# Mutating a nanobody against a Nostoc tetratricopeptide repeat protein

The target is a tetratricopeptide repeat protein from an unclassified Nostoc.

Target sequence: MSEPSENIIDMFQQAMVLQDAGKFNEAVAYYNNVLAIDPCHVESWINKGLALWRLEYHEAALQSYNSALEFEPRNAIAWMNKGNTLSSLGQQEEALSCYDRALEIDPLMSRAWYNKGDELGRRKRVIEAKACFENAYNLGLSQAQEMIVRCEQILMNEWYG

Starting nanobody, numbered sequentially along the chain: EVQLVESGGGVVQPGGSLRLSCAASGFTSDNYNEYWYRQAAGIERELIASIGSDGFIYYADSVKGRFTISRDNSENTMYLQMNSLRAEDTGLYYCVKWLPYDEYPYDRSRYQHWGQGTLVTVSS

All structures and effects described here are computed predictions, not measurements.

## Trial 1: R108Q

R108Q, in CDR3, may make the binder less potent, by prediction, than the starting design, which serves as the reference. Neither version is placed reliably on the target, so contacts cannot explain the cost of removing this positive charge. The mutation is dropped.

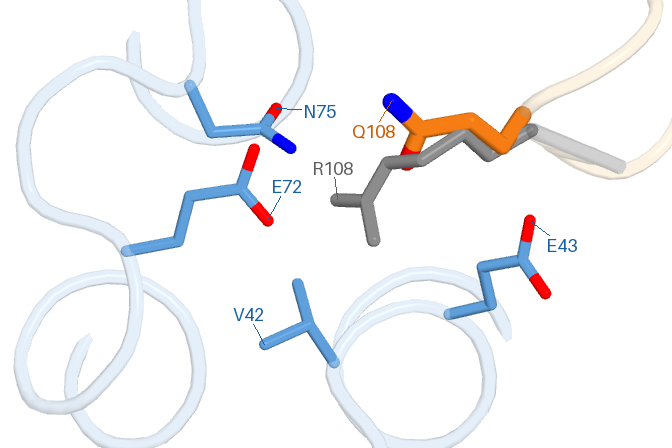
R108Q near target V42, E43, E72 and N75, with the old side chain gray, the new one orange and target residues blue. In every panel, a dashed line is a polar contact in that particular model; the discussion ignores those that don't recur across predictions.

## Trial 2: D107G

D107G changes CDR3, and the predicted result is impaired binding. Glycine removes a carboxylate and frees the backbone, but with the placement uncertain both before and after, the cause stays open. The starting design remains the reference.

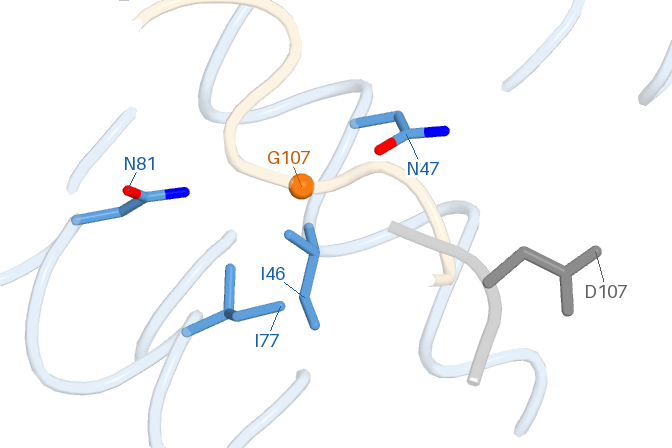
D107G near target I46, N47, I77 and N81, with the old binder laid onto the new pose.

## Trial 3: D54V

With D54V in CDR2, the binder's hold is predicted to tighten. The complex now takes on a defined arrangement, in which binder V54 rests against target L139. A small hydrophobic side chain plausibly suits this leucine better than a carboxylate, which is costly to remove from water. The variant becomes the reference.

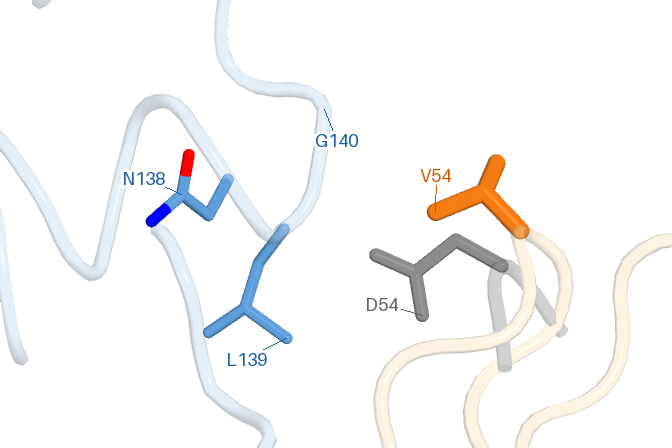
D54V beside target N138, L139 and G140.

## Trial 4: Y106T

Predicted binding strength for Y106T is far lower than for the reference. In CDR3, Y106 lies against target E43, I46 and I77 and has a backbone hydrogen bond with target N47. With threonine, the binder has no dependable placement, perhaps because the short side chain cannot span the surface the ring covers. Y106 stays.

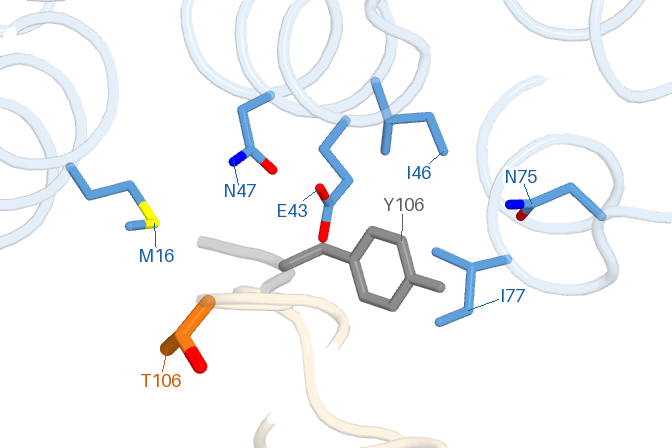
Y106T laid onto the reference pose, among target M16, E43, I46, N47, N75 and I77.

## Trial 5: Y101V

Y101V is expected to leave the binder less potent than the reference. This CDR3 tyrosine contacts target I77 and M80, a hydrophobic patch on a helix, whereas the valine variant cannot be positioned with confidence. Valine is hydrophobic too, but probably lacks the reach. Y101 is retained.

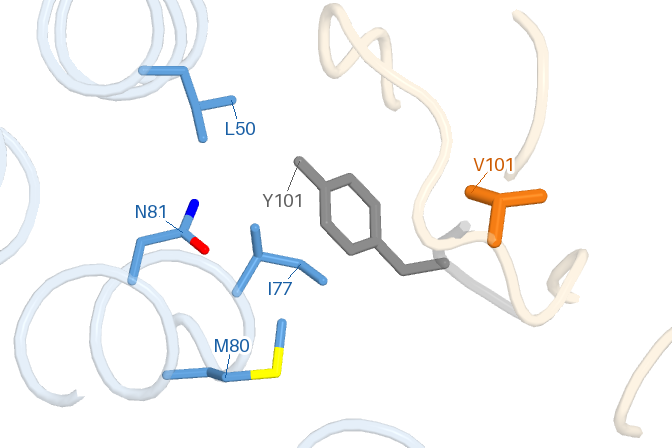
Y101V with target L50, I77, M80 and N81.

## Trial 6: D107S

The binder takes D107S in CDR3, and a large loss of computed binding follows. Binder D107 touches target M16 and sits close to the like charge of target E43. Serine might ease that repulsion, yet the binding arrangement becomes uncertain. The contacts do not readily explain this; since glycine also loses here, aspartate may help shape the loop. It is kept.

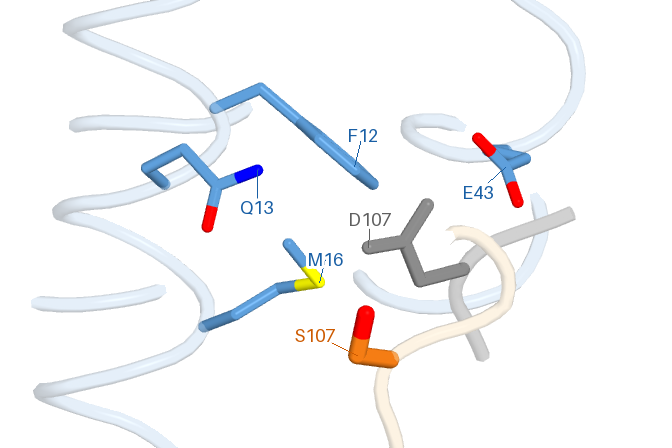
D107S near target F12, Q13, M16 and E43.

## Trial 7: R108K

With R108K present, the binder's hold is predicted to stay about the same. Like arginine, lysine leans on target E43 and forms a salt bridge with target E72, although the backbone hydrogen bond with E43 disappears. Together with the earlier loss for glutamine, this suggests that positive charge matters more than its exact shape. The reference keeps R108.

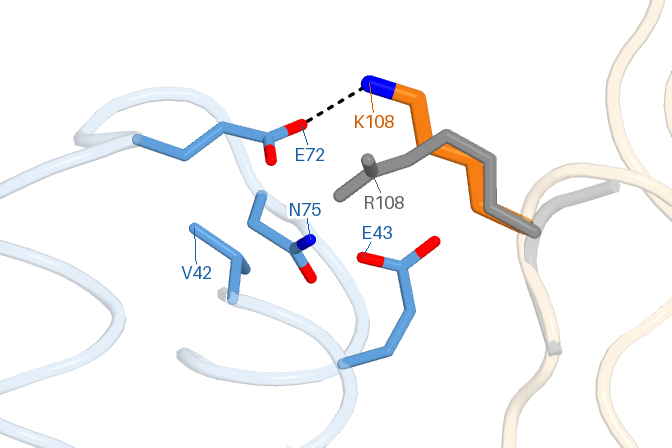
R108K with target V42, E43, E72 and N75.

## Trial 8: Y35V

Modelled binding for Y35V looks much weaker than for the reference. Y35, in CDR1, hydrogen-bonds to target D106 and lies against both D106 and L108 in a target loop. The variant has no reliable placement, plausibly because valine offers neither the hydroxyl nor the broad ring. The mutation is dropped.

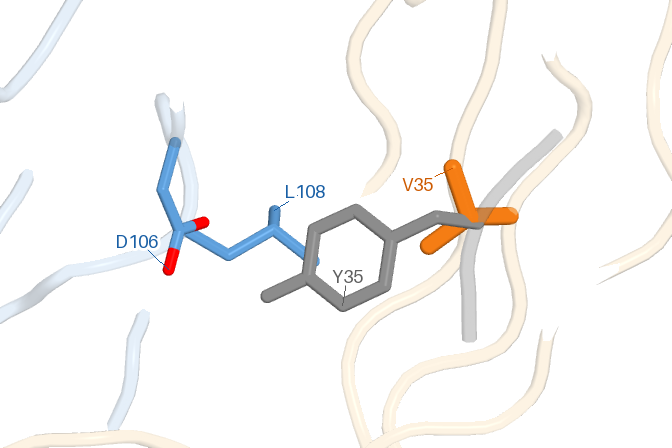
Y35V beside target D106 and L108.

## Trial 9: P105G

P105G is predicted to make the binder far less potent than the reference. The CDR3 proline nestles against target M16, Q19, D20 and N47. With glycine, the complex is no longer well defined. Lost side-chain contact and a more flexible loop could both contribute. P105 stays.

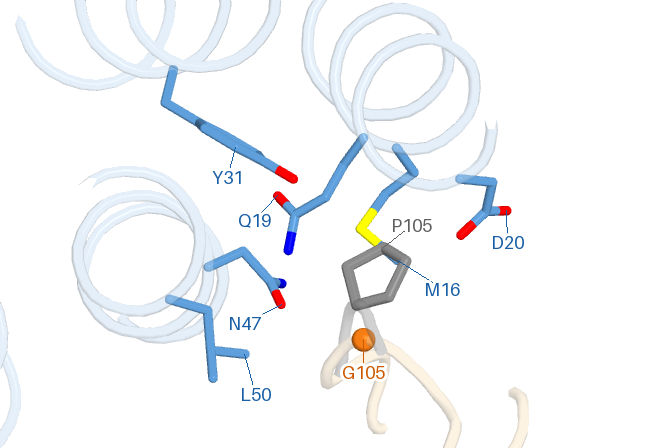
P105G among target M16, Q19, D20, Y31, N47 and L50.

## Trial 10: Y106N

Y106N alters CDR3, and predicted binding is severely impaired. The tyrosine's contacts with target E43, I46, N47 and I77 give way to an uncertain placement. Asparagine, like threonine, is small and polar, so both results point to a need for a large ring against the two isoleucines. The reference is unchanged.

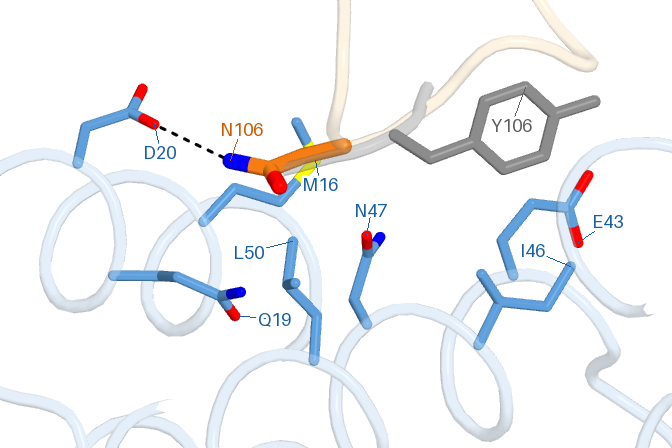
Y106N among target M16, Q19, D20, E43, I46, N47 and L50.

## Trial 11: N33V

With N33V in CDR1, the binder's hold is expected to loosen sharply. Binder N33 touches target L108, while the variant settles into no trustworthy arrangement. Valine would seem a natural partner for leucine, so this contact does not explain the loss. Asparagine's polar group or backbone preferences may matter, and it is retained.

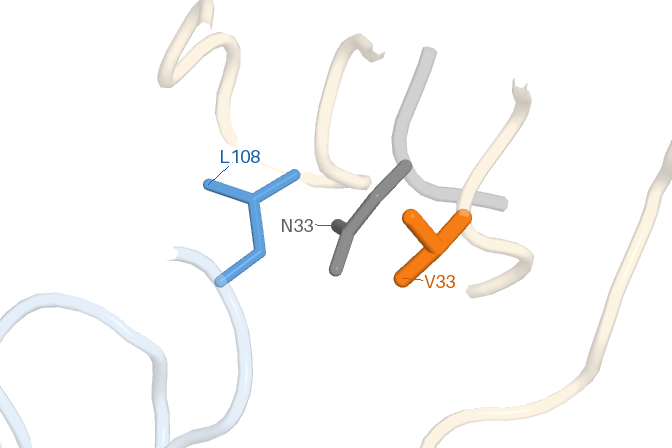
N33V next to target L108.

## Trial 12: W98K

Predicted binding strength for W98K is far higher than for the reference. In CDR3, W98 simply rests against target D106, whereas K98 forms a salt bridge with it. Further along the loop, binder E103 gains hydrogen bonds to target N84 and N115. The gain likely comes from giving the aspartate an opposite charge, perhaps helped by better seating of the loop. The reference now carries D54V+W98K.

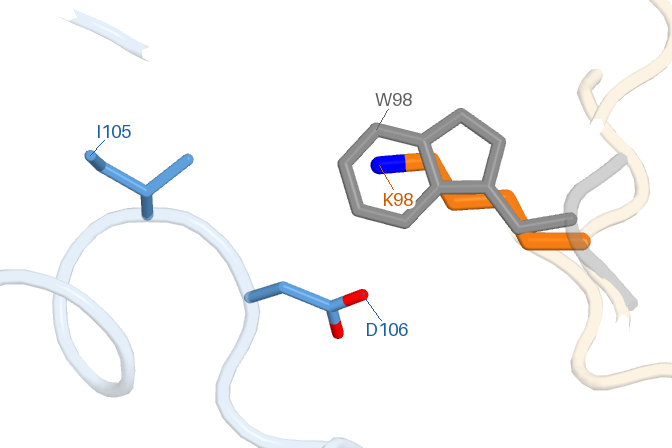
W98K beside target I105 and D106.

## Trial 13: Y35K

Y35K is modelled as leaving the binder much less potent than the new reference. Binder Y35 hydrogen-bonds to target D106 and covers target L108; with lysine, the placement becomes unreliable. Target D106 already pairs with binder K98, so another positive charge may add little while sacrificing the ring and hydroxyl, as valine does. Y35 stays.

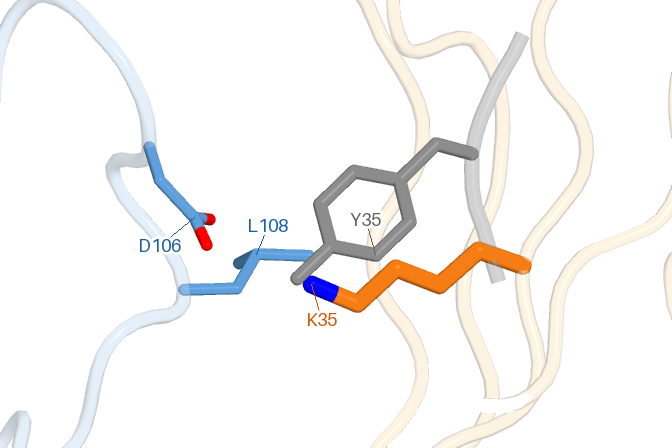
Y35K beside target D106 and L108.

## Trial 14: Y111W

The binder receives Y111W in CDR3, and a steep fall in predicted binding follows. Binder Y111 contacts target I77, but tryptophan keeps no consistent contact with the target. Binder E103 also loses its hydrogen bonds to target N84 and N115, suggesting that the bulkier ring disturbs the wider loop. The mutation is dropped.

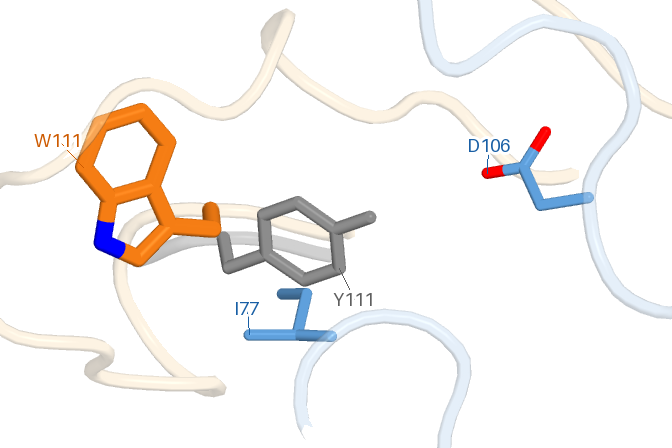
Y111W near target I77 and D106.

## Trial 15: P105V

With P105V in place, the binder's predicted hold is roughly unchanged. Valine meets target M16, Q19 and D20, just as proline does in the current reference. Set beside the glycine result, this implies that a compact nonpolar side chain is enough and the proline ring is not essential. The reference keeps P105.

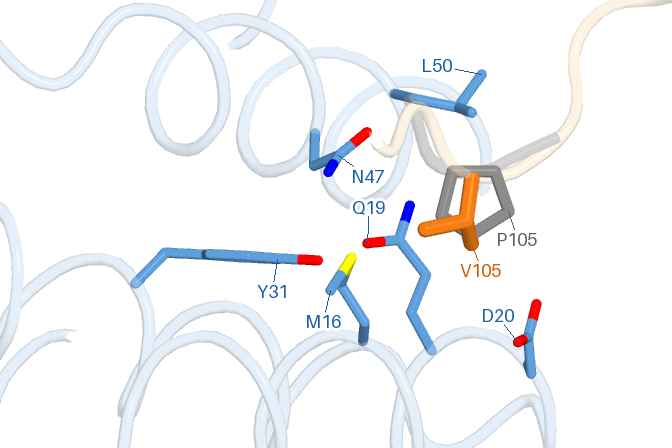
P105V among target M16, Q19, D20, Y31, N47 and L50.

## Trial 16: P105D

Computed binding for P105D appears weaker than for the reference. The close fit against target M16, Q19 and D20 is lost, and the new carboxylate sits near that of D20. Since the similarly sized valine is tolerated, charge repulsion and lost nonpolar contact are the likely causes. The mutation is not carried forward.

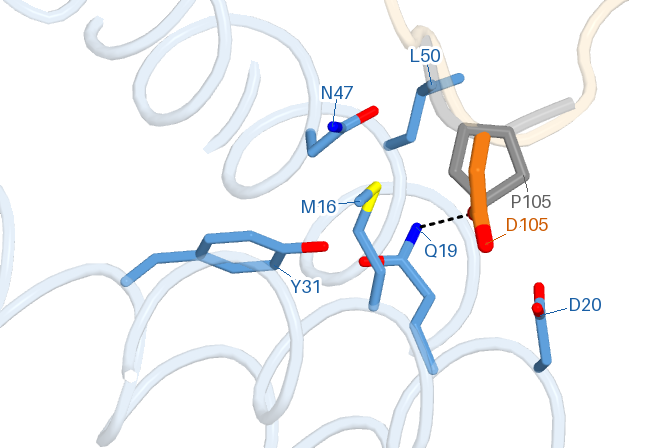
P105D among target M16, Q19, D20, Y31, N47 and L50.

## Trial 17: Y106H

Y106H is predicted to render the binder far less potent than the reference. Histidine keeps the backbone hydrogen bond with target N47 and the contact with I77, but loses target E43 and I46. Binder Y101 newly touches target R111, and binder P105 touches target N47. However, binder E103 loses its hydrogen bonds to target N84 and N115, and binder Y111 leaves target I77. A smaller, more polar ring apparently cannot seat CDR3 as tyrosine does. Y106 stays.

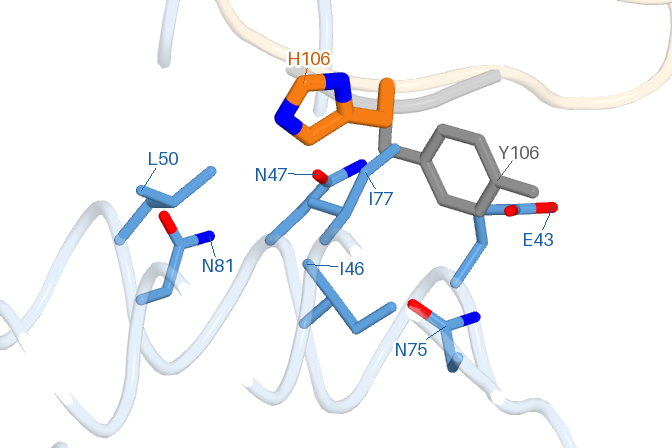
Y106H among target E43, I46, N47, L50, N75, I77 and N81.

## Trial 18: Y101W

Y101W modifies CDR3, and the predicted consequence is impaired binding. Tryptophan still meets target I77 and M80 and also reaches L50, but the hydrogen bond to target N81 becomes a simple contact. Binder E103 again loses its hydrogen bonds to target N84 and N115. The extra surface apparently does not repay the lost polar interactions, and Y101 is kept.

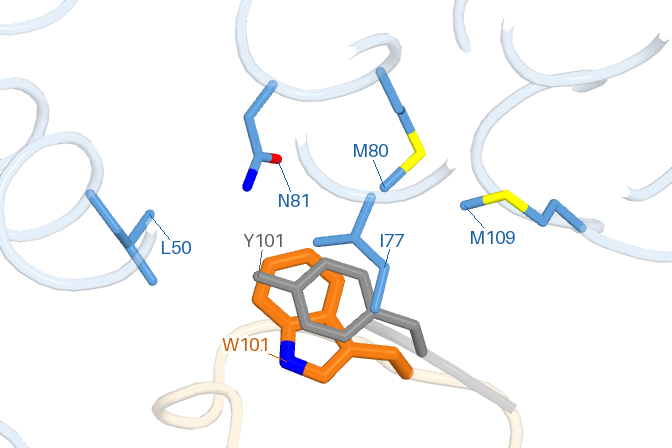
Y101W with target L50, I77, M80, N81 and M109.

## The resulting design

The best design is D54V+W98K. It is predicted to bind far better than the start, with moderate confidence in the modelled interface.

Final sequence: EVQLVESGGGVVQPGGSLRLSCAASGFTSDNYNEYWYRQAAGIERELIASIGSVGFIYYADSVKGRFTISRDNSENTMYLQMNSLRAEDTGLYYCVKKLPYDEYPYDRSRYQHWGQGTLVTVSS

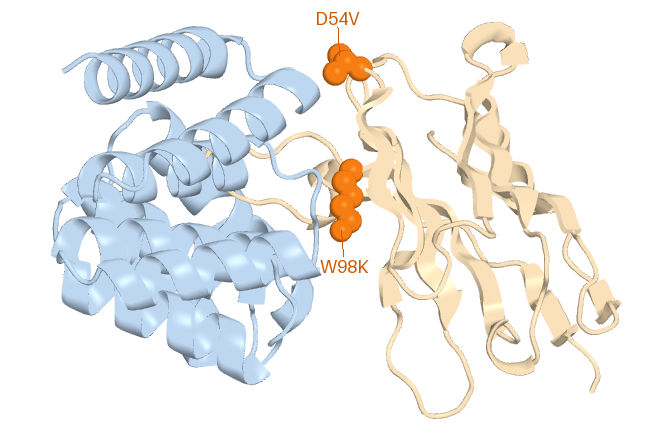
The whole final complex, with the target pale blue, the binder pale orange and the mutated binder side chains V54 and K98 as orange spheres.

## What this target wants from a binder

Around the target's D106–L108 loop, the predictions favor a positive charge alongside aromatic and nonpolar contacts. Binder K98 pairs with target D106, Y35 hydrogen-bonds to it, and binder N33 and Y35 lie against target L108, with N33 also bonding to its backbone. Nearby, target L139 prefers hydrophobic valine to aspartate at binder position 54. Binder L47, S50, F56 and Y58 add contacts in this region but are untested.

Along the target's helices, the predictions favor tyrosines at binder positions 101, 106 and 111, gathered around target I77. Binder position 105 suits compact, nonpolar proline or valine, 107 favors aspartate despite a neighboring like charge, and 108 takes arginine or lysine opposite target E72. Binder D102 pairs with target R111, and binder E103 hydrogen-bonds to target N84 and N115. Neither is mutated directly, but the E103 bonds appear with the largest predicted gain and vanish in several losses.

The changes to avoid are shrinking binder Y35, Y101 or Y106, enlarging Y101 or Y111 to tryptophan, and introducing lysine at 35, valine at 33, glycine or aspartate at 105, glycine or serine at 107, or glutamine at 108.